The target was translation initiation factor IF-3.

Target sequence: MKGGKRIQFTRPNRINNEIRAIKVRLTGVEGDQIGIVNLREALEKAEELGLDLVEISPNAEPPVCRIMDYGKFLYEKSKSSKEQKKKQKVIQVKEIKFRPSTDEGDYQVKLRNLIRFLEDGDKVKITLRFRGREMAHQKIGIDVLNRVKNDLIELAIIESFPSKIEGRQMIMVLAPKKK

Starting minibinder sequence: SEEERQNQRADELGLDHFGLLMKERVDLRKLRRAKREFEEIEREVRGNPNFARIIIQIRFYIDLLDGMVEKQEAEAQ

Predicted starting complex, target first:
Amino acid sequence: MKGGKRIQFTRPNRINNEIRAIKVRLTGVEGDQIGIVNLREALEKAEELGLDLVEISPNAEPPVCRIMDYGKFLYEKSKSSKEQKKKQKVIQVKEIKFRPSTDEGDYQVKLRNLIRFLEDGDKVKITLRFRGREMAHQKIGIDVLNRVKNDLIELAIIESFPSKIEGRQMIMVLAPKKK
Amino acid sequence: SEEERQNQRADELGLDHFGLLMKERVDLRKLRRAKREFEEIEREVRGNPNFARIIIQIRFYIDLLDGMVEKQEAEAQ
């Protein structure tokens, strides 16, 4: 039954008895050219070495084939791809919100979280929200953002710093330093 | 003929550039050059039913070359 849910692992190269050419240009394990041989001779050479005959250029005339361990080749390339994806970090932007009148205790809690985010390699977005009468206190907001900037100067660089309140908020973005 | 030129180029790519895929570490310039040459051929044969299989194979090789470049760039930091 064609289950429809089966993942198709189609190999991009024909190997061994999948190869249909009458003659092939054979390349050895080390990449050395053996020459043009009939398919049966190429298959026998691969079998004698416990390896695969792999069609690497099917539209060449004759097709180019190589003797190699195809399963190991695919495994190592798949393993390398997974290792690259594992090493590749998706940079996230973490947001922490402040008020112009943030007290010292609350500030220190938020600062510790900002430090953690930057040490993890994430960007941080510091959003200063203004409500009611606070809208008249732009300077206090700038002072808070400057304090955060200075407290994080060893860990971060500024990507953007606000000049004024926009939409009832001021936003500063910091990126982590690499060293 | 055009098919003869494309077949000769595919033969050369199989002999010359496939060997790069078998190596653990290759000069980044060689990897990028091989990728560009495969991409050029892929564009030239795209949509030609006579080369449908090699298009799949070339795209596979390009993906492998990309992975090798990414790995080597990450290790060079």

Every structure and binding outcome here came from computation rather than experiment.

The first variant changed Arg53 to Phe in the binder's third helix. The arginine had lain against target Arg14, putting two positive charges close together. Predicted affinity was lower, and the variant could not be placed on the target with confidence. Removing an apparent repulsion was not enough, perhaps because a rigid ring fitted this spot less well than a flexible chain. The starting design remained the parent, the best design so far and the basis for the next variant.

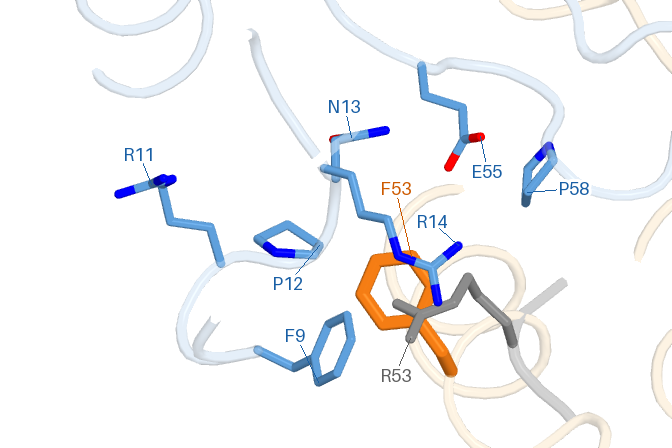
Arg53 to Phe near target Pro12, Arg14 and Pro58, with the old side chain in gray, the new one in orange and target residues in blue. Each close-up shows one of several predicted models, with close polar atoms joined by dashes; the text goes by what most predictions agree on, which may be fewer bonds.

Two substitutions in helix 3 came next, Ile54 to His and Phe60 to Val. Ile54 had touched target Asn59, while Phe60 had rested on target Pro12 and Phe73. The pair lowered predicted affinity and left no reliable pose. Valine may have been too short to cover the ring's hydrophobic patch, but the histidine could also have been responsible.

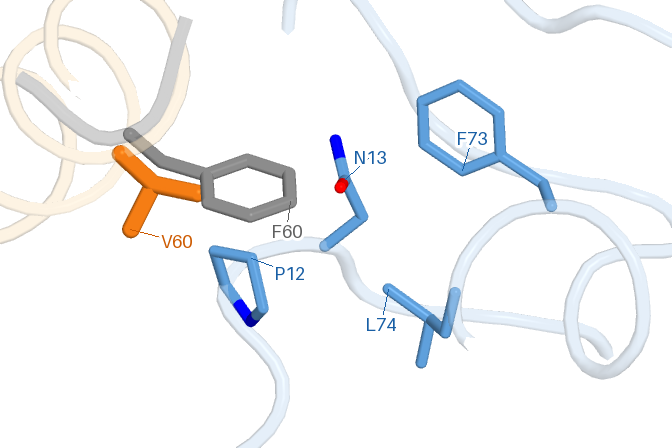
Phe60 to Val, overlaid on the parent's pose, with target Pro12, Phe73 and Leu74.

In helix 1, Asp11 to Val replaced a residue that formed a salt bridge with target Arg25. This variant had lower predicted affinity, and its placement was uncertain. One possibility is that a nonpolar side chain branching close to the backbone sat poorly beside target Ser57 and the loop following it.

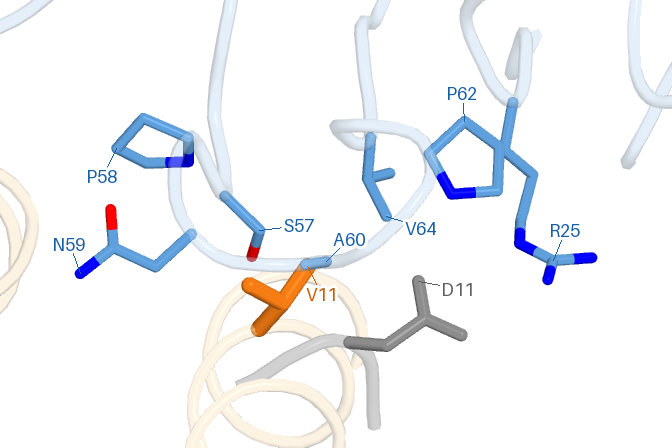
Asp11 to Val on the parent's pose, near target Arg25, Ser57 and Ala60.

Leu15 to Tyr altered a helix 1 residue nestled against target Arg25, Gln33 and Val64. Predicted affinity was essentially unchanged, so the parent kept its leucine. The tyrosine still reached target Gln33 and Val64 and traded Arg25 for Thr27, apparently exchanging one patch of packing for an equivalent one.

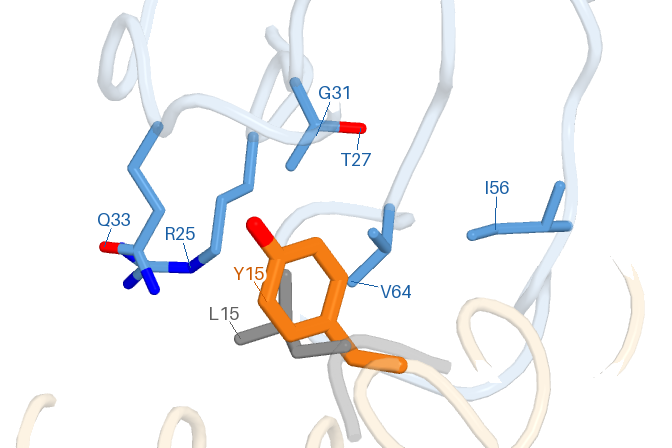
Leu15 to Tyr among target Arg25, Thr27, Gln33 and Val64.

Leu15 to Phe was then combined with Leu21 to Phe. The first leucine had occupied the site at target Val64, and the second, further along helix 1, had touched target Phe73 and made a backbone hydrogen bond to target Lys77. Predicted affinity fell, and no dependable complex emerged. Since position 15 had tolerated tyrosine, Phe21 was the likelier culprit, though it was not tested alone.

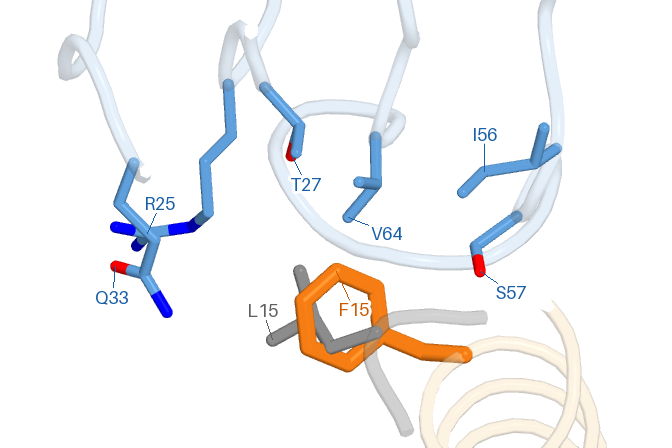
Leu15 to Phe with target Arg25, Gln33, Ile56 and Val64.

Back in helix 3, Gln57 to Tyr changed a side chain that leaned on target Pro58. The result was lower predicted affinity. There was no trustworthy pose to inspect, but a bulky ring may have needed more room than the target backbone around Pro58 allowed.

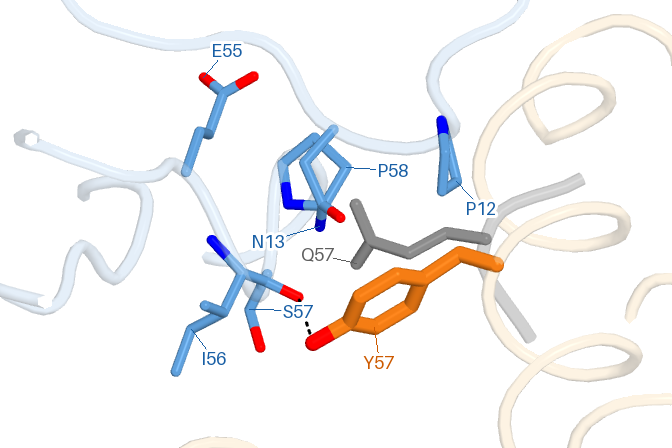
Gln57 to Tyr near target Pro12, Asn13, Ile56 and Pro58.

Ala74 to Thr lay near the end of helix 3, where the alanine had no consistent contact with the target. Predicted affinity dropped, and the binding geometry was uncertain. The contacts did not explain this, although threonine generally favors a helix less than alanine does.

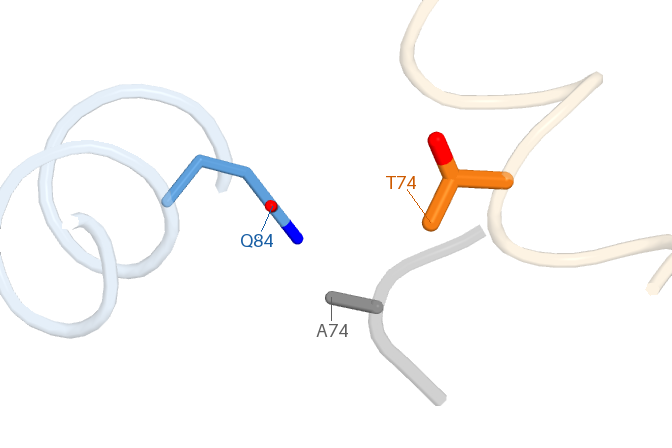
Ala74 to Thr, superimposed on the parent's pose, with target Gln84.

The next variant paired Leu21 to Val with Arg53 to Leu. Leu21 had met target Phe73 and Lys77, and Arg53 had run alongside target Arg14. Predicted affinity was lower than the parent's, with no well-defined pose. For a second time, a variant lacking the like-charge pairing brought no benefit, although here the shorter side chain at 21 could have accounted for the loss.

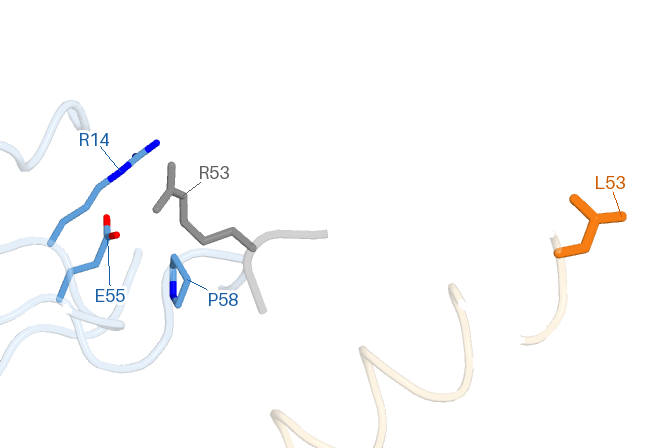
Arg53 to Leu on the parent's pose, beside target Arg14, Glu55 and Pro58.

Lys23 to Phe came together with Phe60 to Leu. Lys23, in a binder loop, had only grazed target Lys77, whereas Phe60 had covered target Pro12 and Phe73. Together they gave lower predicted affinity and no convincing placement. Leucine lacks the flat face that suits packing against proline and aromatic rings, which may have mattered, but its effect could not be separated from the loop substitution.

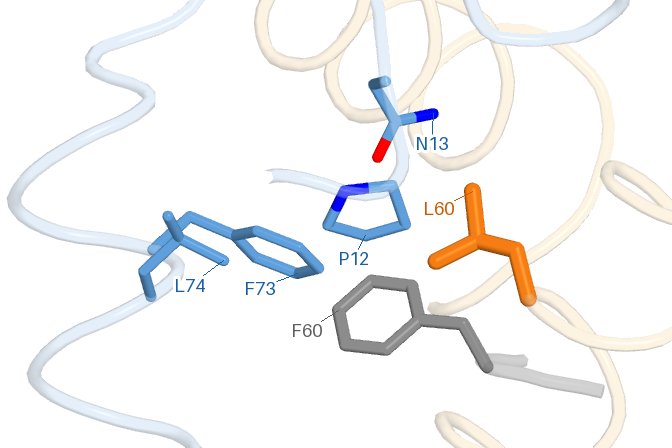
Phe60 to Leu, laid over the parent's pose, with target Pro12, Phe73 and Leu74.

Ile54 to Ala shortened the helix 3 side chain that touched target Asn59. Predicted affinity was higher, and this variant became the parent. The alanine sat against target Pro58 instead. A lone methyl group plausibly let the helix settle more comfortably against this target loop, and alanine's preference for helices may also have helped.

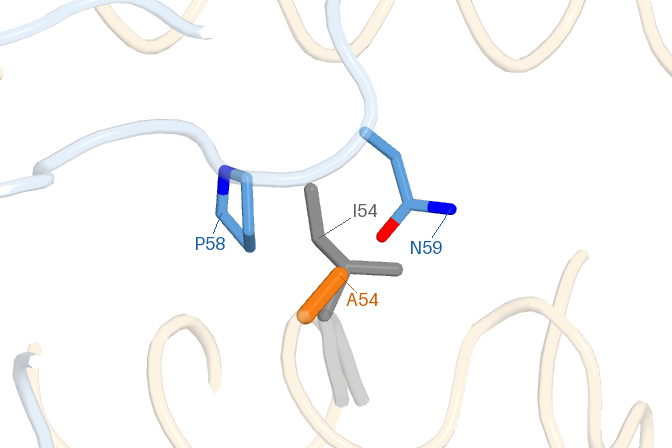
Ile54 to Ala beside target Pro58 and Asn59.

On that parent, Leu64 to Glu put a charge where helix 3 had packed against target Phe73 and Lys77. Predicted affinity was far lower, and the complex could not be modelled reliably. Although glutamate can pair with lysine, this site probably needed a hydrocarbon surface against the phenyl ring and the lysine's aliphatic stem.

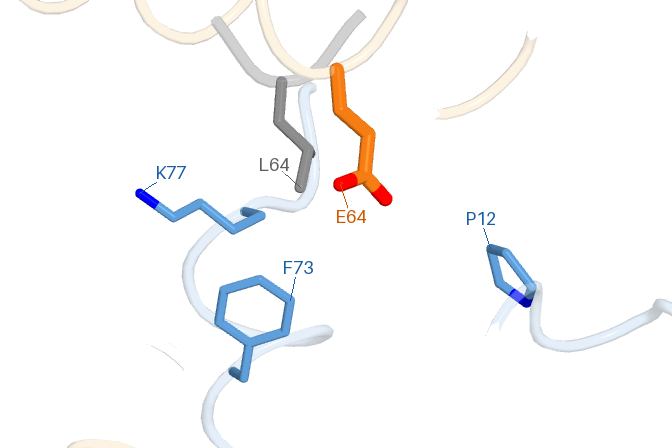
Leu64 to Glu on the parent's pose, with target Pro12, Phe73 and Lys77.

Ala10 to Leu and Gln57 to Asn were made together. In helix 1, the Ala10 backbone had hydrogen-bonded to target Ser57. Binder Gln57, in this parent, had bonded to the backbone of target Pro12 and touched target Asn13 and Pro58. Predicted affinity rose, and both substitutions were carried forward. Leu10 kept the backbone bond, while Asn57 bonded to the backbone of target Ile56. Elsewhere, binder Asn7 gained packing against target Asn59, and binder Asp11 recovered a salt bridge to target Arg25 that the parent had lacked. The shorter amide may have fitted better, but neither substitution could be credited alone.

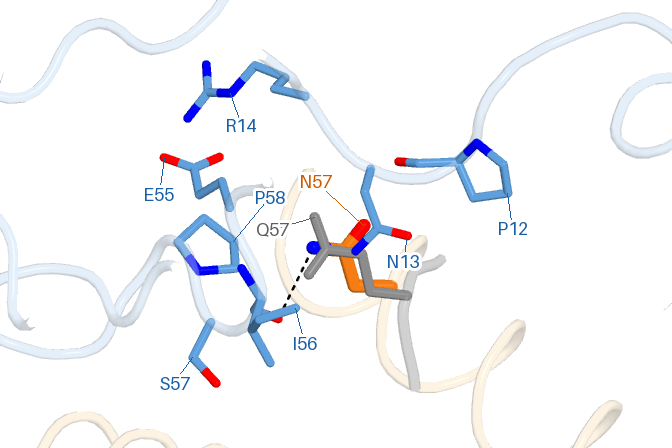
Gln57 to Asn with target Pro12, Asn13, Ile56 and Pro58.

Phe60 to Glu replaced a ring that by now contacted target Pro12, Phe73 and Leu74. Predicted affinity fell sharply, leaving no credible pose. This single substitution showed that position 60 itself mattered, most likely because a carboxylate would shed water in this nonpolar patch without replacing the ring's packing.

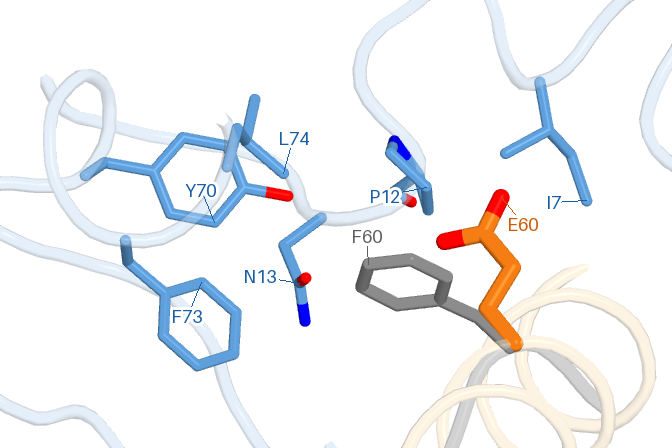
Phe60 to Glu, overlaid on the parent's pose, among target Pro12, Tyr70, Phe73 and Leu74.

Another variant combined Leu15 to Pro with Tyr61 to Glu. Leu15 had rested on target Arg25 and Val64. Tyr61, in helix 3, had hydrogen-bonded to target Asn13 and the backbone of target Ile56, and had also packed against that isoleucine. Predicted affinity was much lower, and the binder's position was unresolved. Either change could have done it, since proline tends to disrupt a helix and glutamate has neither tyrosine's ring nor its hydrogen-bond donor.

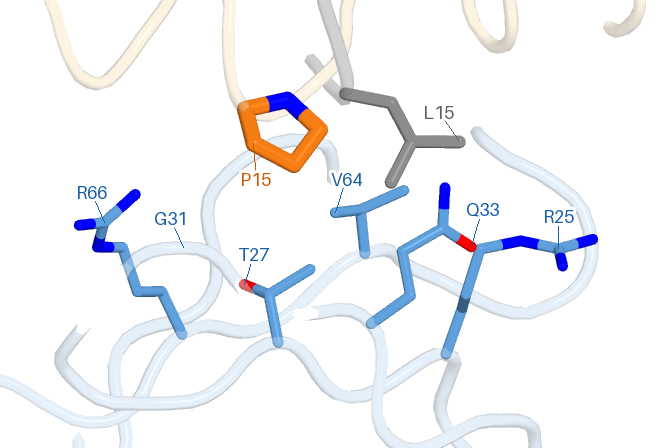
Leu15 to Pro on the parent's pose, near target Arg25, Gln33 and Val64.

Asn57 to Val was paired with Met68 to Asp, both in helix 3. The asparagine had bonded to the backbone of target Ile56, and the methionine had only brushed target Lys77. With higher predicted affinity, this variant took over as parent. Val57 lay against target Pro12 and Pro58, and Asp68 packed against target Lys77 and formed a salt bridge with it. A compact nonpolar group between prolines and an acid beside a lysine both made chemical sense, but their shares of the gain were unknown.

Contacts along helix 1 shifted as well. Binder Asn7 gained hydrogen bonds to the side chain and backbone of target Asn59 and lost one to target Glu61. Target Ser57 now bonded to binder Asp11 instead of the Leu10 backbone, and Asp11 gave up its salt bridge to target Arg25.

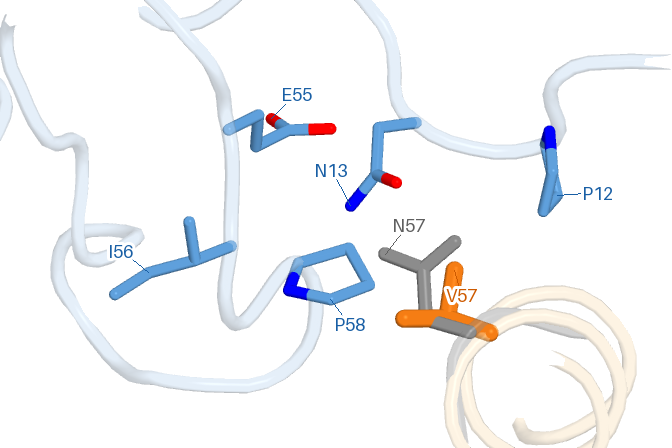
Asn57 to Val with target Pro12, Ile56 and Pro58.

Phe51 to Val changed a binder loop residue that made only glancing contact with target Asn59. Predicted affinity dropped steeply, with no secure pose. So slight a contact did not explain the loss. The ring may instead have supported the binder's own structure leading into helix 3.

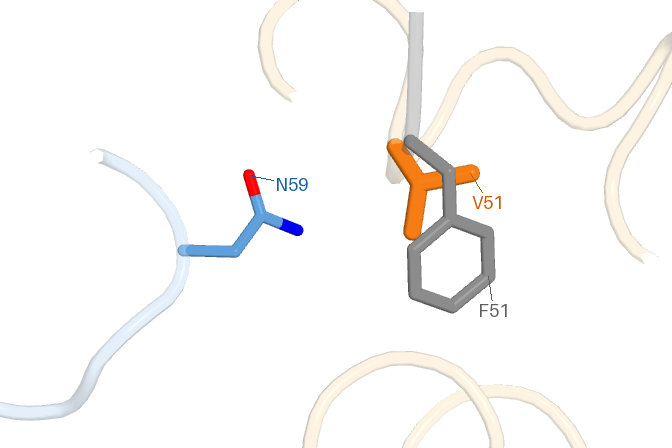
Phe51 to Val, superimposed on the parent's pose, beside target Asn59.

Asp11 to Gly removed a helix 1 side chain that, in this parent, hydrogen-bonded to target Ser57 and touched target Ala60. Predicted affinity came out higher, and the substitution was kept. Gly11 bonded to target Ser57 through its backbone, and binder Asn7 regained its bond to target Glu61. Given the loss with valine on an earlier parent, this suggested that room for a close backbone approach mattered more here than charge.

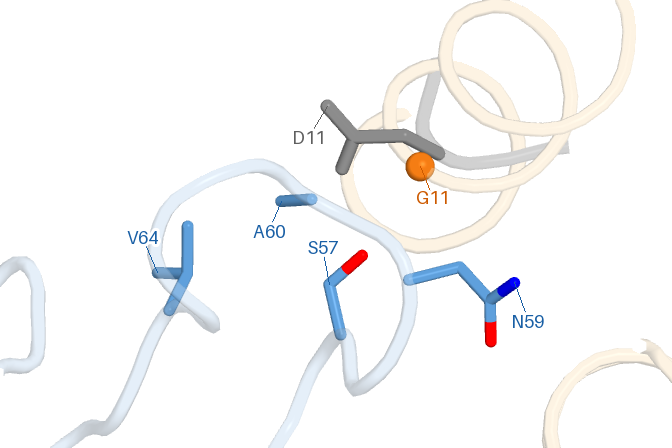
Asp11 to Gly near target Ser57, Asn59, Ala60 and Val64.

That variant was the best overall, with far higher predicted affinity than the starting design. It carried Ala10 to Leu, Asp11 to Gly, Ile54 to Ala, Gln57 to Val and Met68 to Asp.

Final sequence: SEEERQNQRLGELGLDHFGLLMKERVDLRKLRRAKREFEEIEREVRGNPNFARAIIVIRFYIDLLDGDVEKQEAEAQ

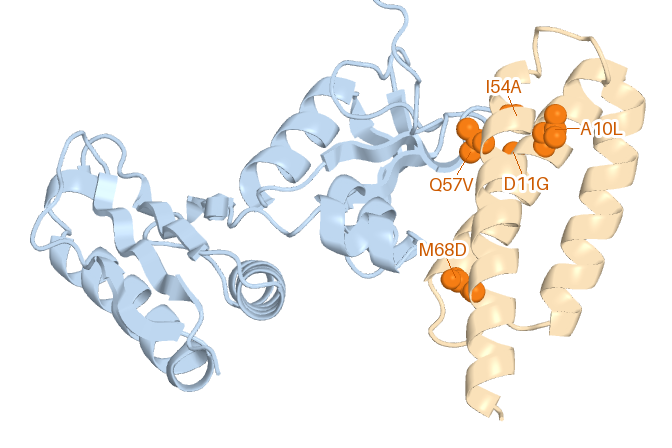
The final complex, with the target in pale blue, the binder in pale orange and side chains that differ from the start as orange spheres.

The predictions favored a binder that presented hydrophobic side chains from two helices. On helix 3, they favored an aromatic Phe60 against target Pro12 and Leu74, a nonpolar Leu64 against target Phe73 and Lys77, and Tyr61 bonding to target Asn13 and the Ile56 backbone. On helix 1, Leu15 covered target Ile56, Ser57 and Val64, and tyrosine was tolerated in its place. Binder Phe18 met target Ile56, Arg66 and Met68, and binder Met22 met target Phe73, although neither was varied.

Around the target stretch from Ser57 to Glu61, the predictions favored small binder residues: glycine at 11, alanine at 54 and, on evidence from paired substitutions, valine at 57. Polar contacts completed the interface, with Asn7 bonding to target Asn59 and Glu61, Asp68 pairing with target Lys77, and Arg53 reaching the backbone of target Pro12 despite the nearby Arg14. Predicted affinity suffered with valine at binder position 11 or an aromatic ring at 53 or 57. It suffered most with glutamate at 60 or 64, with proline at 15 combined with glutamate at 61, and with valine in place of the seemingly peripheral Phe51.